The target is a DUF2249 domain-containing protein with the sequence: MAQENIELSEKPGDSGCACGHHHVEFPELDVQQIPGEVRHATIFGALEAIQPGRGLIIRTTHDPIPLLQQLGQRHPGKYNMEYLERGPQQWRIQFTLA

The starting antibody Fv, numbered sequentially along each chain, is: VH: EVQLVESGGGLVQPGGSLRLSCAASGFTSSSYLEHWVRQAPGKGLEWVASIHNHGDYTYYADSVKGRFTISADTSKNTAYLQMNSLRAEDTAVYYCARSGPSPHEYWGQGTLVTVSS VL: DIQMTQSPSSLSASVGDRVTITCRASQRPWFANSVAWYQQKPGKAPKLLIYSATTLASGVPSRFSGSRSGTDFTLTISSLQPEDFATYYCQQDDVIPPWTFGQGTKVEIK

Structure prediction before any mutation:
Amino acid sequence: MAQENIELSEKPGDSGCACGHHHVEFPELDVQQIPGEVRHATIFGALEAIQPGRGLIIRTTHDPIPLLQQLGQRHPGKYNMEYLERGPQQWRIQFTLA
Amino acid sequence: EVQLVESGGGLVQPGGSLRLSCAASGFTSSSYLEHWVRQAPGKGLEWVASIHNHGDYTYYADSVKGRFTISADTSKNTAYLQMNSLRAEDTAVYYCARSGPSPHEYWGQGTLVTVSS
Amino acid sequence: DIQMTQSPSSLSASVGDRVTITCRASQRPWFANSVAWYQQKPGKAPKLLIYSATTLASGVPSRFSGSRSGTDFTLTISSLQPEDFATYYCQQDDVIPPWTFGQGTKVEIK
């Protein structure tokens, strides 16, 4: 298999520049790698596990409007949400705690 | 170069109809939100309608529900706003806007709709 | 429905001044940072400045910034330039309609 099922992309630790700053990358969850039967539960479980100061990036092959509306309705006011990439090949959406 | 060009505005009597067009060029995304926003003379901005071209999502402000219909023709890269049962309070400059990497990133020049006896 | 109440409705300022405009949402959006800011000059279409409450749109000068505290959203211009005299609008742009705008703030030369 070219890649793992249910994969988080994260480079923990110090990736610092010459300036000495730390760059924090959030885990990235590829939705298409999650079996459809457990996709919804896996995504919501991962989002609900976000800790203060941390975040999660969801990667999809389309604009996931139903997912966003379900998340917002279920947890109104809990998250900040920002599109990092809006297609055409993939959508990347970042969530952090508000 | 990215461009949005509105057309179809004009003078119409109350109860009449107009169809506005928003022709797009220079866009690389196949999935986008198209918006109509209007501005009455001397007033602020008012969201009117939106369409997501993937999945048939359409949205309308309460003030226009049942009278306006938003649609898109992807083969012409053009969105439309069909306006029926027009009222004096619909008089405004109508802008189309389209999301890019950010929401409402690209705007057309606007087209004036005047509803008057 | 979320209403966006913008203040002040107008202000007079000089080149170089720090300008602050506030927009209050009547309730917290489902995604807390779902607010955008626009600049509009007479006879022109609006131009996006800030989205997601704090993120600067492409090509917008760094003197513009946005912030959020609860349901209060702020646009700041750190040093006003001659080209910044315009009307500014906030917009709630959450995942459900209506995507309402504030009433606008006119920034005029003093």

All structures and outcomes described here are computed predictions, not experimental measurements.

The first variant changes light-chain asparagine 33 to tyrosine and light-chain serine 52 to threonine. As far as binding the target goes, the pair is predicted to be highly detrimental. In the starting design, light-chain Asn33 rests against target Asn80 and hydrogen-bonds to the backbone of target Met81, while light-chain Ser52 lies against target Glu82. The variant cannot be placed reliably on the target, so its contacts are unknown, and neither replacement can be blamed alone.

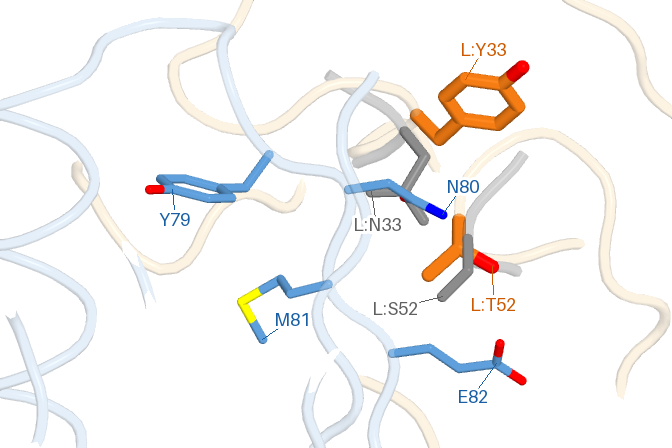
Light-chain asparagine 33 to tyrosine and serine 52 to threonine, with old side chains in gray, new ones in orange, and target Tyr79, Asn80, Met81 and Glu82 in blue. Here and below, any dashes link polar atoms that lie close in one sampled model; only those that persist from model to model count as bonds in the text.

With light-chain phenylalanine 31 to isoleucine and serine 52 to threonine, the interface is expected to become much weaker than that of the starting design. Light-chain Phe31 sits in a largely hydrophobic pocket between the target's helix (Leu68, Leu71, Gly72) and strands (Tyr79, Met81, Phe95). In the variant the binder shifts: Ile31 lies along target Met81, Glu82 and Tyr83, Thr52 meets Tyr83, and heavy-chain contacts with target Ile65, Arg86 and Trp91 are lost. The smaller, branched isoleucine probably cannot fill the pocket as the ring does, although the threonine may share responsibility.

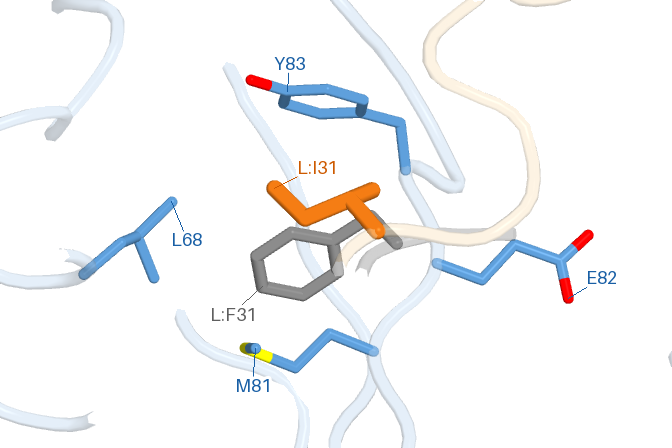
Light-chain phenylalanine 31 to isoleucine, with the old binder laid onto the new pose, beside target Leu68, Met81, Glu82 and Tyr83.

When light-chain proline 29 is changed to leucine in CDR-L1, predicted affinity for the target increases. The proline only grazes target Gly77, whereas the leucine forms a backbone-to-backbone hydrogen bond with it. Nearby, light-chain Arg28 moves its hydrogen bond from the backbone of target Gly77 to that of Pro76, and light-chain Trp30 trades contact with target Pro76 for Gln69. Removing the constraint of the proline ring plausibly lets the two loops pair more closely. This variant becomes the running best.

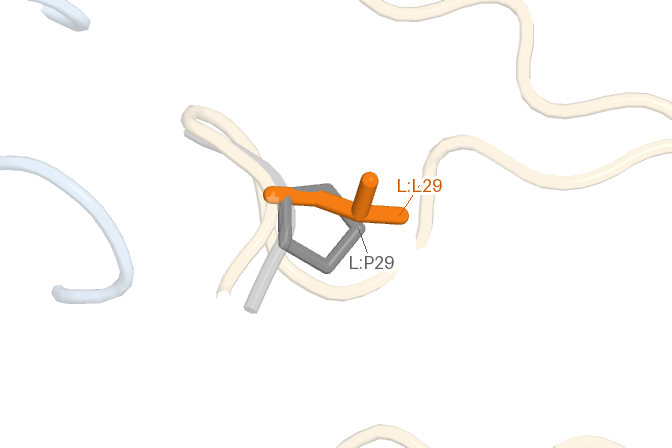
Light-chain proline 29 to leucine, with no target residue near enough to be drawn.

Changing heavy-chain serine 99 to tyrosine together with light-chain threonine 55 to arginine appears to improve modelled binding. In CDR-L2, the threonine's hydrogen bond to target Glu82 gives way to a salt bridge, with the arginine also lying against the glutamate. Heavy-chain position 99, in CDR-H3, has no consistent target contact before or after. Charge pairing is the visible difference, but an indirect effect of the tyrosine cannot be excluded. Both replacements are carried forward.

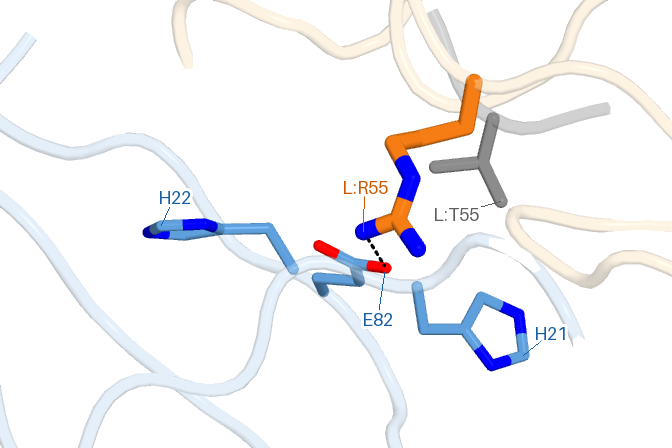
Light-chain threonine 55 to arginine, beside target His21, His22 and Glu82.

The expectation for light-chain valine 95 to tryptophan is that it weakens binding. This CDR-L3 valine fits against Leu68 and Gln69 of the target helix, and its backbone hydrogen-bonds to Gln69. Tryptophan keeps Leu68 and reaches target Ile65, Met81 and Tyr83, but gives up Gln69, while light-chain Arg28 loses contact with target Gly77. The wider hydrophobic reach apparently does not repay these losses, and valine stays.

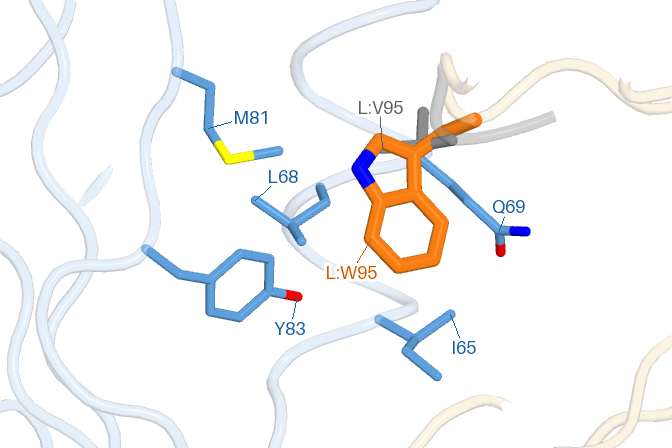
Light-chain valine 95 to tryptophan, beside target Ile65, Leu68, Gln69, Met81 and Tyr83.

A variant with heavy-chain serine 30 to leucine and light-chain tryptophan 30 to threonine seems, by prediction, to bind about as strongly as the running best. The heavy-chain leucine settles against target Pro88, which the serine hardly reached. The light-chain threonine loses target Gln69 and Gln73 but keeps Gly72 and the backbone hydrogen bond with Gly77, while neighboring Phe31 loses its own contact with Gly72. Either the large indole is dispensable or the changes offset each other. Neither is kept.

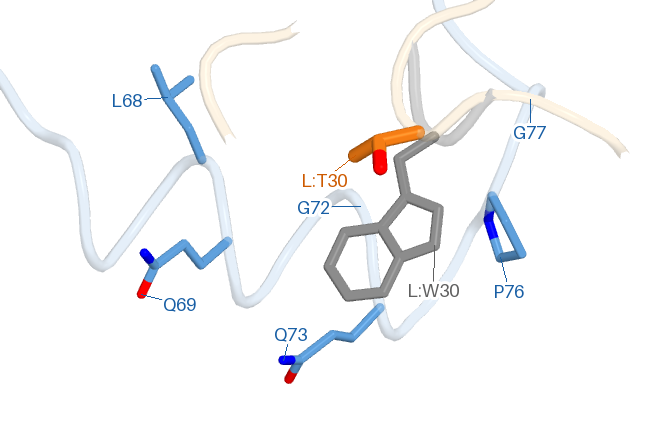
Light-chain tryptophan 30 to threonine, beside target Leu68, Gln69, Gly72, Gln73, Pro76 and Gly77.

Heavy-chain serine 30 to proline with light-chain asparagine 33 to leucine is computed to be highly detrimental to binding. The proline, like the serine, only brushes target Pro88, though the heavy chain adjusts: Tyr32 takes over from Ser31 against target Trp91, and Asn53 gains a hydrogen bond to the backbone of target Asp63. Light-chain Leu33 still touches target Asn80, but its nonpolar side chain cannot hydrogen-bond to the Met81 backbone. That loss is a likely cause, although the proline may also contribute, and the running best stands.

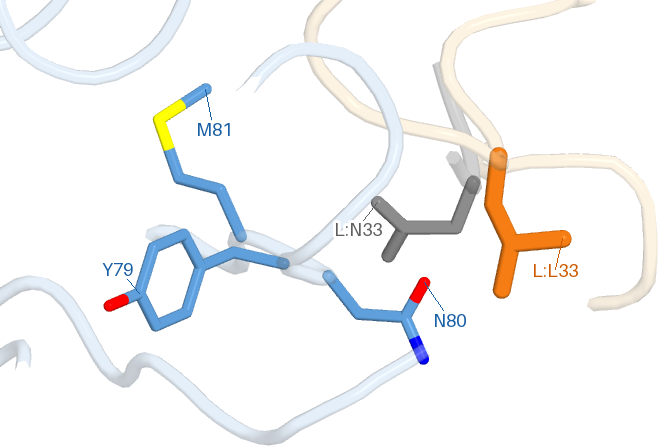
Light-chain asparagine 33 to leucine, beside target Tyr79, Asn80 and Met81.

Under light-chain arginine 28 to phenylalanine and phenylalanine 31 to isoleucine, the modelled interface becomes much weaker. Phe28 lacks the arginine's hydrogen bond to the backbone of target Pro76 and scarcely reaches Gly77. Ile31 touches target Asn80 and Met81 instead of spanning the pocket between helix and strands. The effects cannot be separated, but isoleucine again accompanies a large loss, suggesting that the pocket favors the aromatic ring. The variant is set aside.

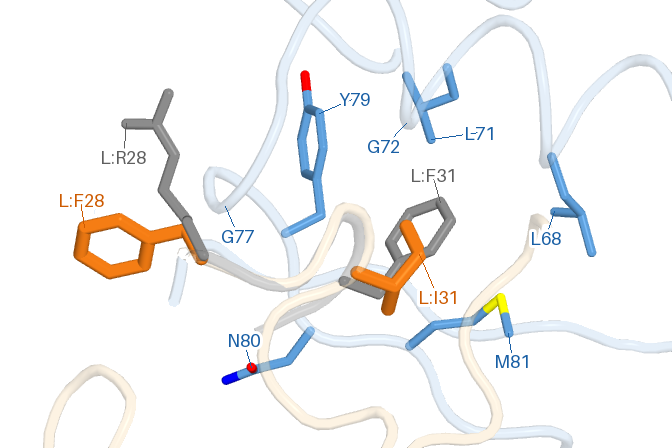
Light-chain phenylalanine 31 to isoleucine and arginine 28 to phenylalanine, beside target Leu68, Leu71, Gly72, Gly77, Tyr79, Asn80 and Met81.

Light-chain phenylalanine 31 to serine, combined with light-chain arginine 55 to glutamine, is expected to weaken binding greatly. No dependable bound arrangement emerges, so any explanation rests on what is removed. A small polar serine is a poor substitute for a ring among the target's hydrophobic side chains, and neutral glutamine cannot form a salt bridge with target Glu82. Neither replacement is retained.

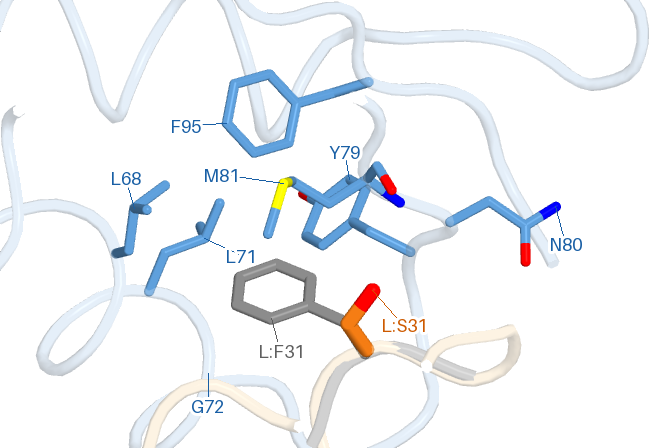
Light-chain phenylalanine 31 to serine, with the variant laid onto the earlier design's pose, beside target Leu68, Leu71, Gly72, Tyr79, Asn80, Met81 and Phe95.

The variant with light-chain tryptophan 30 to leucine and arginine 55 to histidine is predicted to bind more strongly than the running best. Leu30 preserves the backbone hydrogen bond with target Gly77 and the contacts with Gly72 and Gln73, and exchanges Gln69 for Pro76. Light-chain Ile96 also gains contact with target Gln73. His55 remains against target Glu82, with a hydrogen bond in place of the salt bridge. Leucine may fit better where the target helix runs into the loop, though this variant alone cannot show that. Both replacements enter the running best.

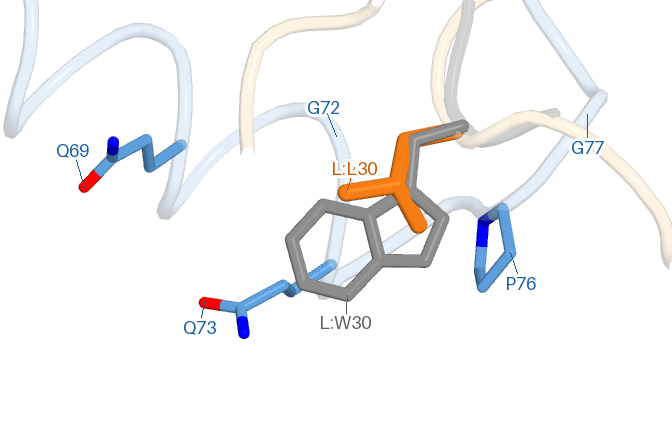
Light-chain tryptophan 30 to leucine, beside target Gln69, Gly72, Gln73, Pro76 and Gly77.

With light-chain asparagine 33 to phenylalanine as the sole replacement, computed affinity decreases. The ring keeps contact with target Asn80 and adds Ala98, but the hydrogen bond to the Met81 backbone disappears. This isolated change suggests that a polar partner for the target strand is worth more here than added nonpolar surface. Asparagine stays.

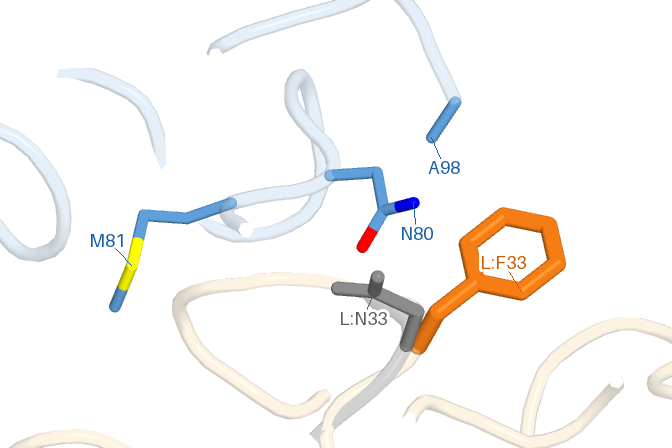
Light-chain asparagine 33 to phenylalanine, beside target Asn80, Met81 and Ala98.

Heavy-chain threonine 28 to glutamine with heavy-chain glycine 100 to leucine appears to have essentially no effect on predicted binding. Position 28, in CDR-H1, makes no lasting target contact with either side chain, and position 100, in CDR-H3, only skims target Arg86 in both designs. The result is consistent with their peripheral placement, and the running best is unchanged.

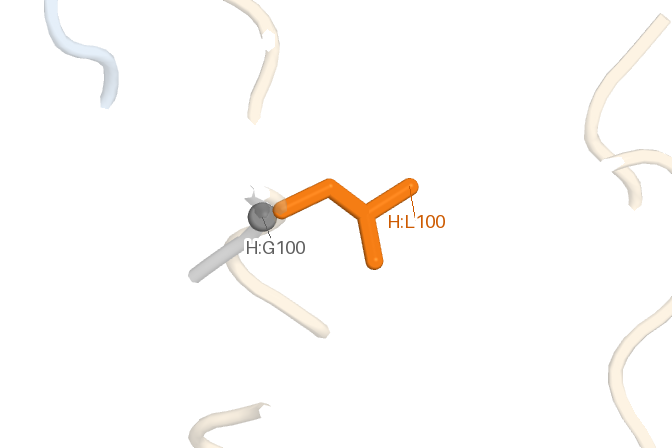
Heavy-chain glycine 100 to leucine, with no target residue near enough to be drawn.

Returning light-chain histidine 55 to arginine is expected to leave binding about unchanged. The salt bridge with target Glu82 replaces the hydrogen bond without evident advantage, so histidine is retained. This variant differs from the previous running best only by light-chain Leu30, which points to that leucine as the source of the gain it shared with His55.

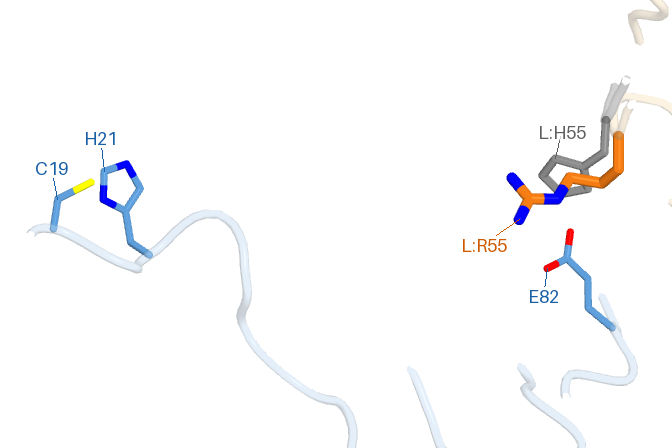
Light-chain histidine 55 to arginine, beside target Cys19, His21 and Glu82.

A variant carrying heavy-chain threonine 28 to serine and light-chain histidine 55 to lysine seems, as modelled, to bind about as strongly as the running best. The serine, like the threonine, has no stable contact with the target. The lysine forms a salt bridge with target Glu82 but does not lie against it as histidine does. A positive charge again brings no clear benefit, perhaps because the cost of shedding water offsets the attraction. Neither replacement is adopted.

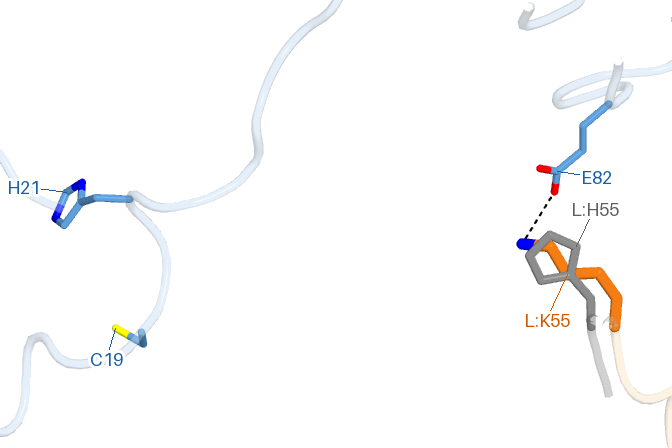
Light-chain histidine 55 to lysine, beside target Cys19, His21 and Glu82.

As far as predicted binding goes, light-chain alanine 32 to isoleucine with serine 52 to isoleucine is highly detrimental. Ile32 keeps its backbone hydrogen bond with target Tyr79 and adds contacts with Gly77 and Ala98, while Ile52 sits more firmly against target Glu82. Other contacts appear too, including a hydrogen bond from heavy-chain Tyr59 to target Gln69. However, light-chain Leu29 loses its backbone bond with target Gly77, and light-chain Asn33 bonds to target Asn80 instead of the Met81 backbone. Bulk at either position may push CDR-L1 out of alignment, and the variant is dropped.

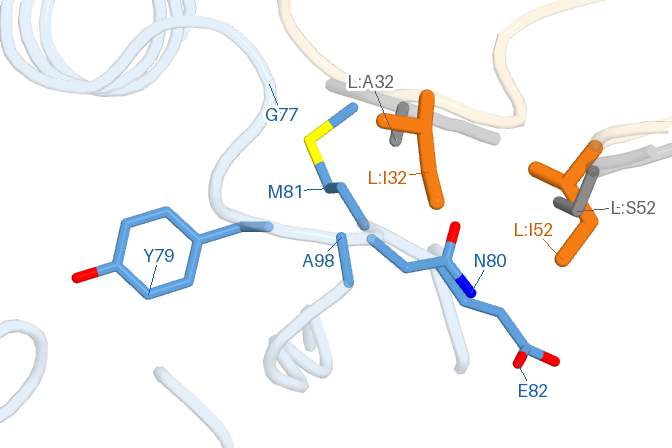
Light-chain alanine 32 to isoleucine and serine 52 to isoleucine, beside target Gly77, Tyr79, Asn80, Met81, Glu82 and Ala98.

Under heavy-chain tyrosine 99 to aspartate and light-chain asparagine 33 to tyrosine, the interface is predicted to become weaker. The aspartate gains a salt bridge with target Arg86, and heavy-chain His52 meets target Asp63. Light-chain Tyr33 behaves as phenylalanine did, touching target Asn80 and Ala98 without bonding to the Met81 backbone. That missing bond probably outweighs the additions, and neither replacement is carried forward.

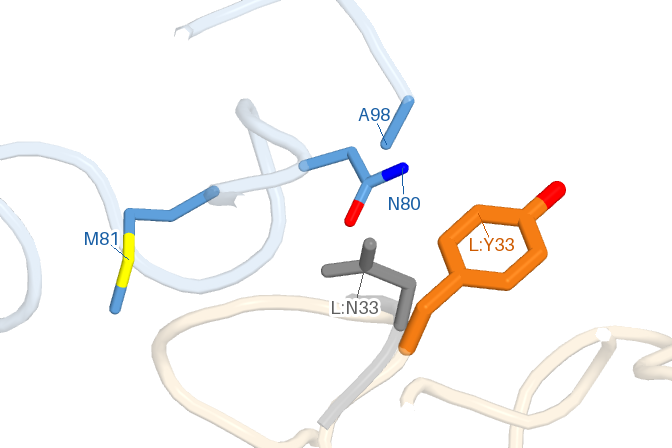
Light-chain asparagine 33 to tyrosine, beside target Asn80, Met81 and Ala98.

With heavy-chain serine 29 to phenylalanine and light-chain histidine 55 to threonine, computed affinity is roughly maintained, and the running best stands. Heavy-chain position 29 has no persistent target contact in either form. Thr55 both touches and hydrogen-bonds to target Glu82, as histidine does, and light-chain Tyr51 and Ser52 close in on the same residue. Since threonine seems to serve about as well here, the earlier gain from light-chain Arg55 with heavy-chain Tyr99 cannot safely be credited to the salt bridge.

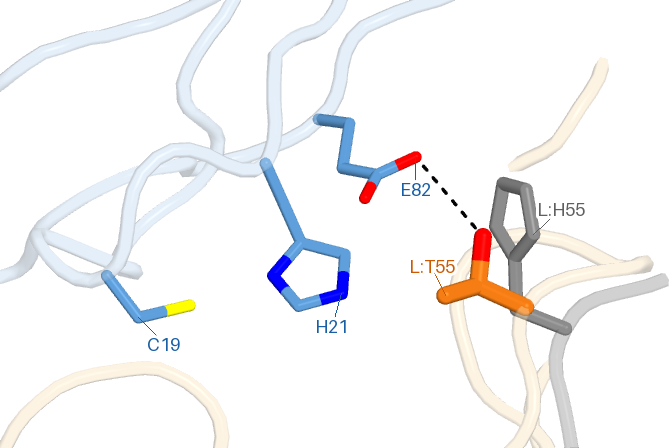
Light-chain histidine 55 to threonine, beside target Cys19, His21 and Glu82.

The best design overall carries heavy-chain serine 99 to tyrosine and light-chain proline 29 to leucine, tryptophan 30 to leucine and threonine 55 to histidine. It is predicted to bind far better than the starting design, and its interface is modelled with confidence.

Its sequence is: VH: EVQLVESGGGLVQPGGSLRLSCAASGFTSSSYLEHWVRQAPGKGLEWVASIHNHGDYTYYADSVKGRFTISADTSKNTAYLQMNSLRAEDTAVYYCARYGPSPHEYWGQGTLVTVSS VL: DIQMTQSPSSLSASVGDRVTITCRASQRLLFANSVAWYQQKPGKAPKLLIYSATHLASGVPSRFSGSRSGTDFTLTISSLQPEDFATYYCQQDDVIPPWTFGQGTKVEIK

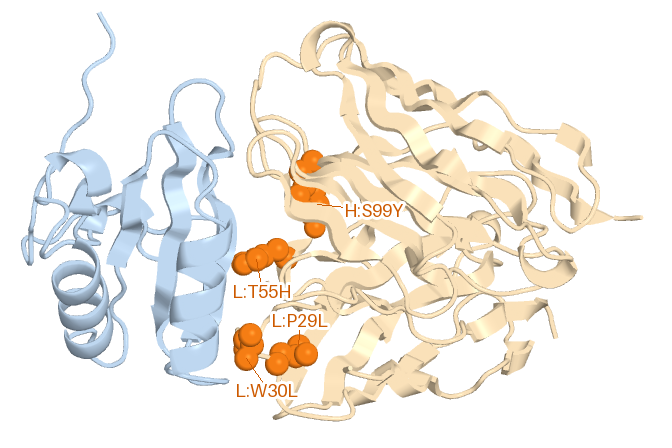
The whole final complex, with the target in pale blue, the binder in pale orange, and side chains that differ from the start as orange spheres.

The predictions favor a binder whose CDR-L1 follows the target from the end of its helix, through the loop at Gly77, and along the strand to Met81. Light-chain position 31 is best served by phenylalanine in the hydrophobic pocket: every variant with a smaller residue there fares far worse, although each carries a second replacement. Around it, the favored light chain has leucine rather than proline at 29 for backbone pairing, a medium-sized hydrophobic leucine at 30, and asparagine at 33 to hydrogen-bond to the backbone of target Met81. Light-chain Arg28 and small residues at 32 and 52 also appear worth keeping, on the evidence of paired replacements only.

Beyond that loop, the predictions favor compact valine over tryptophan at light-chain 95, against target Leu68 and Gln69, and accept histidine, arginine, lysine or threonine at light-chain 55 as a polar partner for target Glu82. Heavy-chain Ser31, His52 and Tyr57 rest against target Trp91, Ile65 and Pro66 respectively, but their preferences are untested, while heavy-chain positions 28, 29 and 100 seem tolerant. What the predictions chiefly disfavor is emptying the aromatic pocket, or adding bulk that gains surface contact at the expense of the hydrogen bonds to target Gln69, Gly77 and Met81.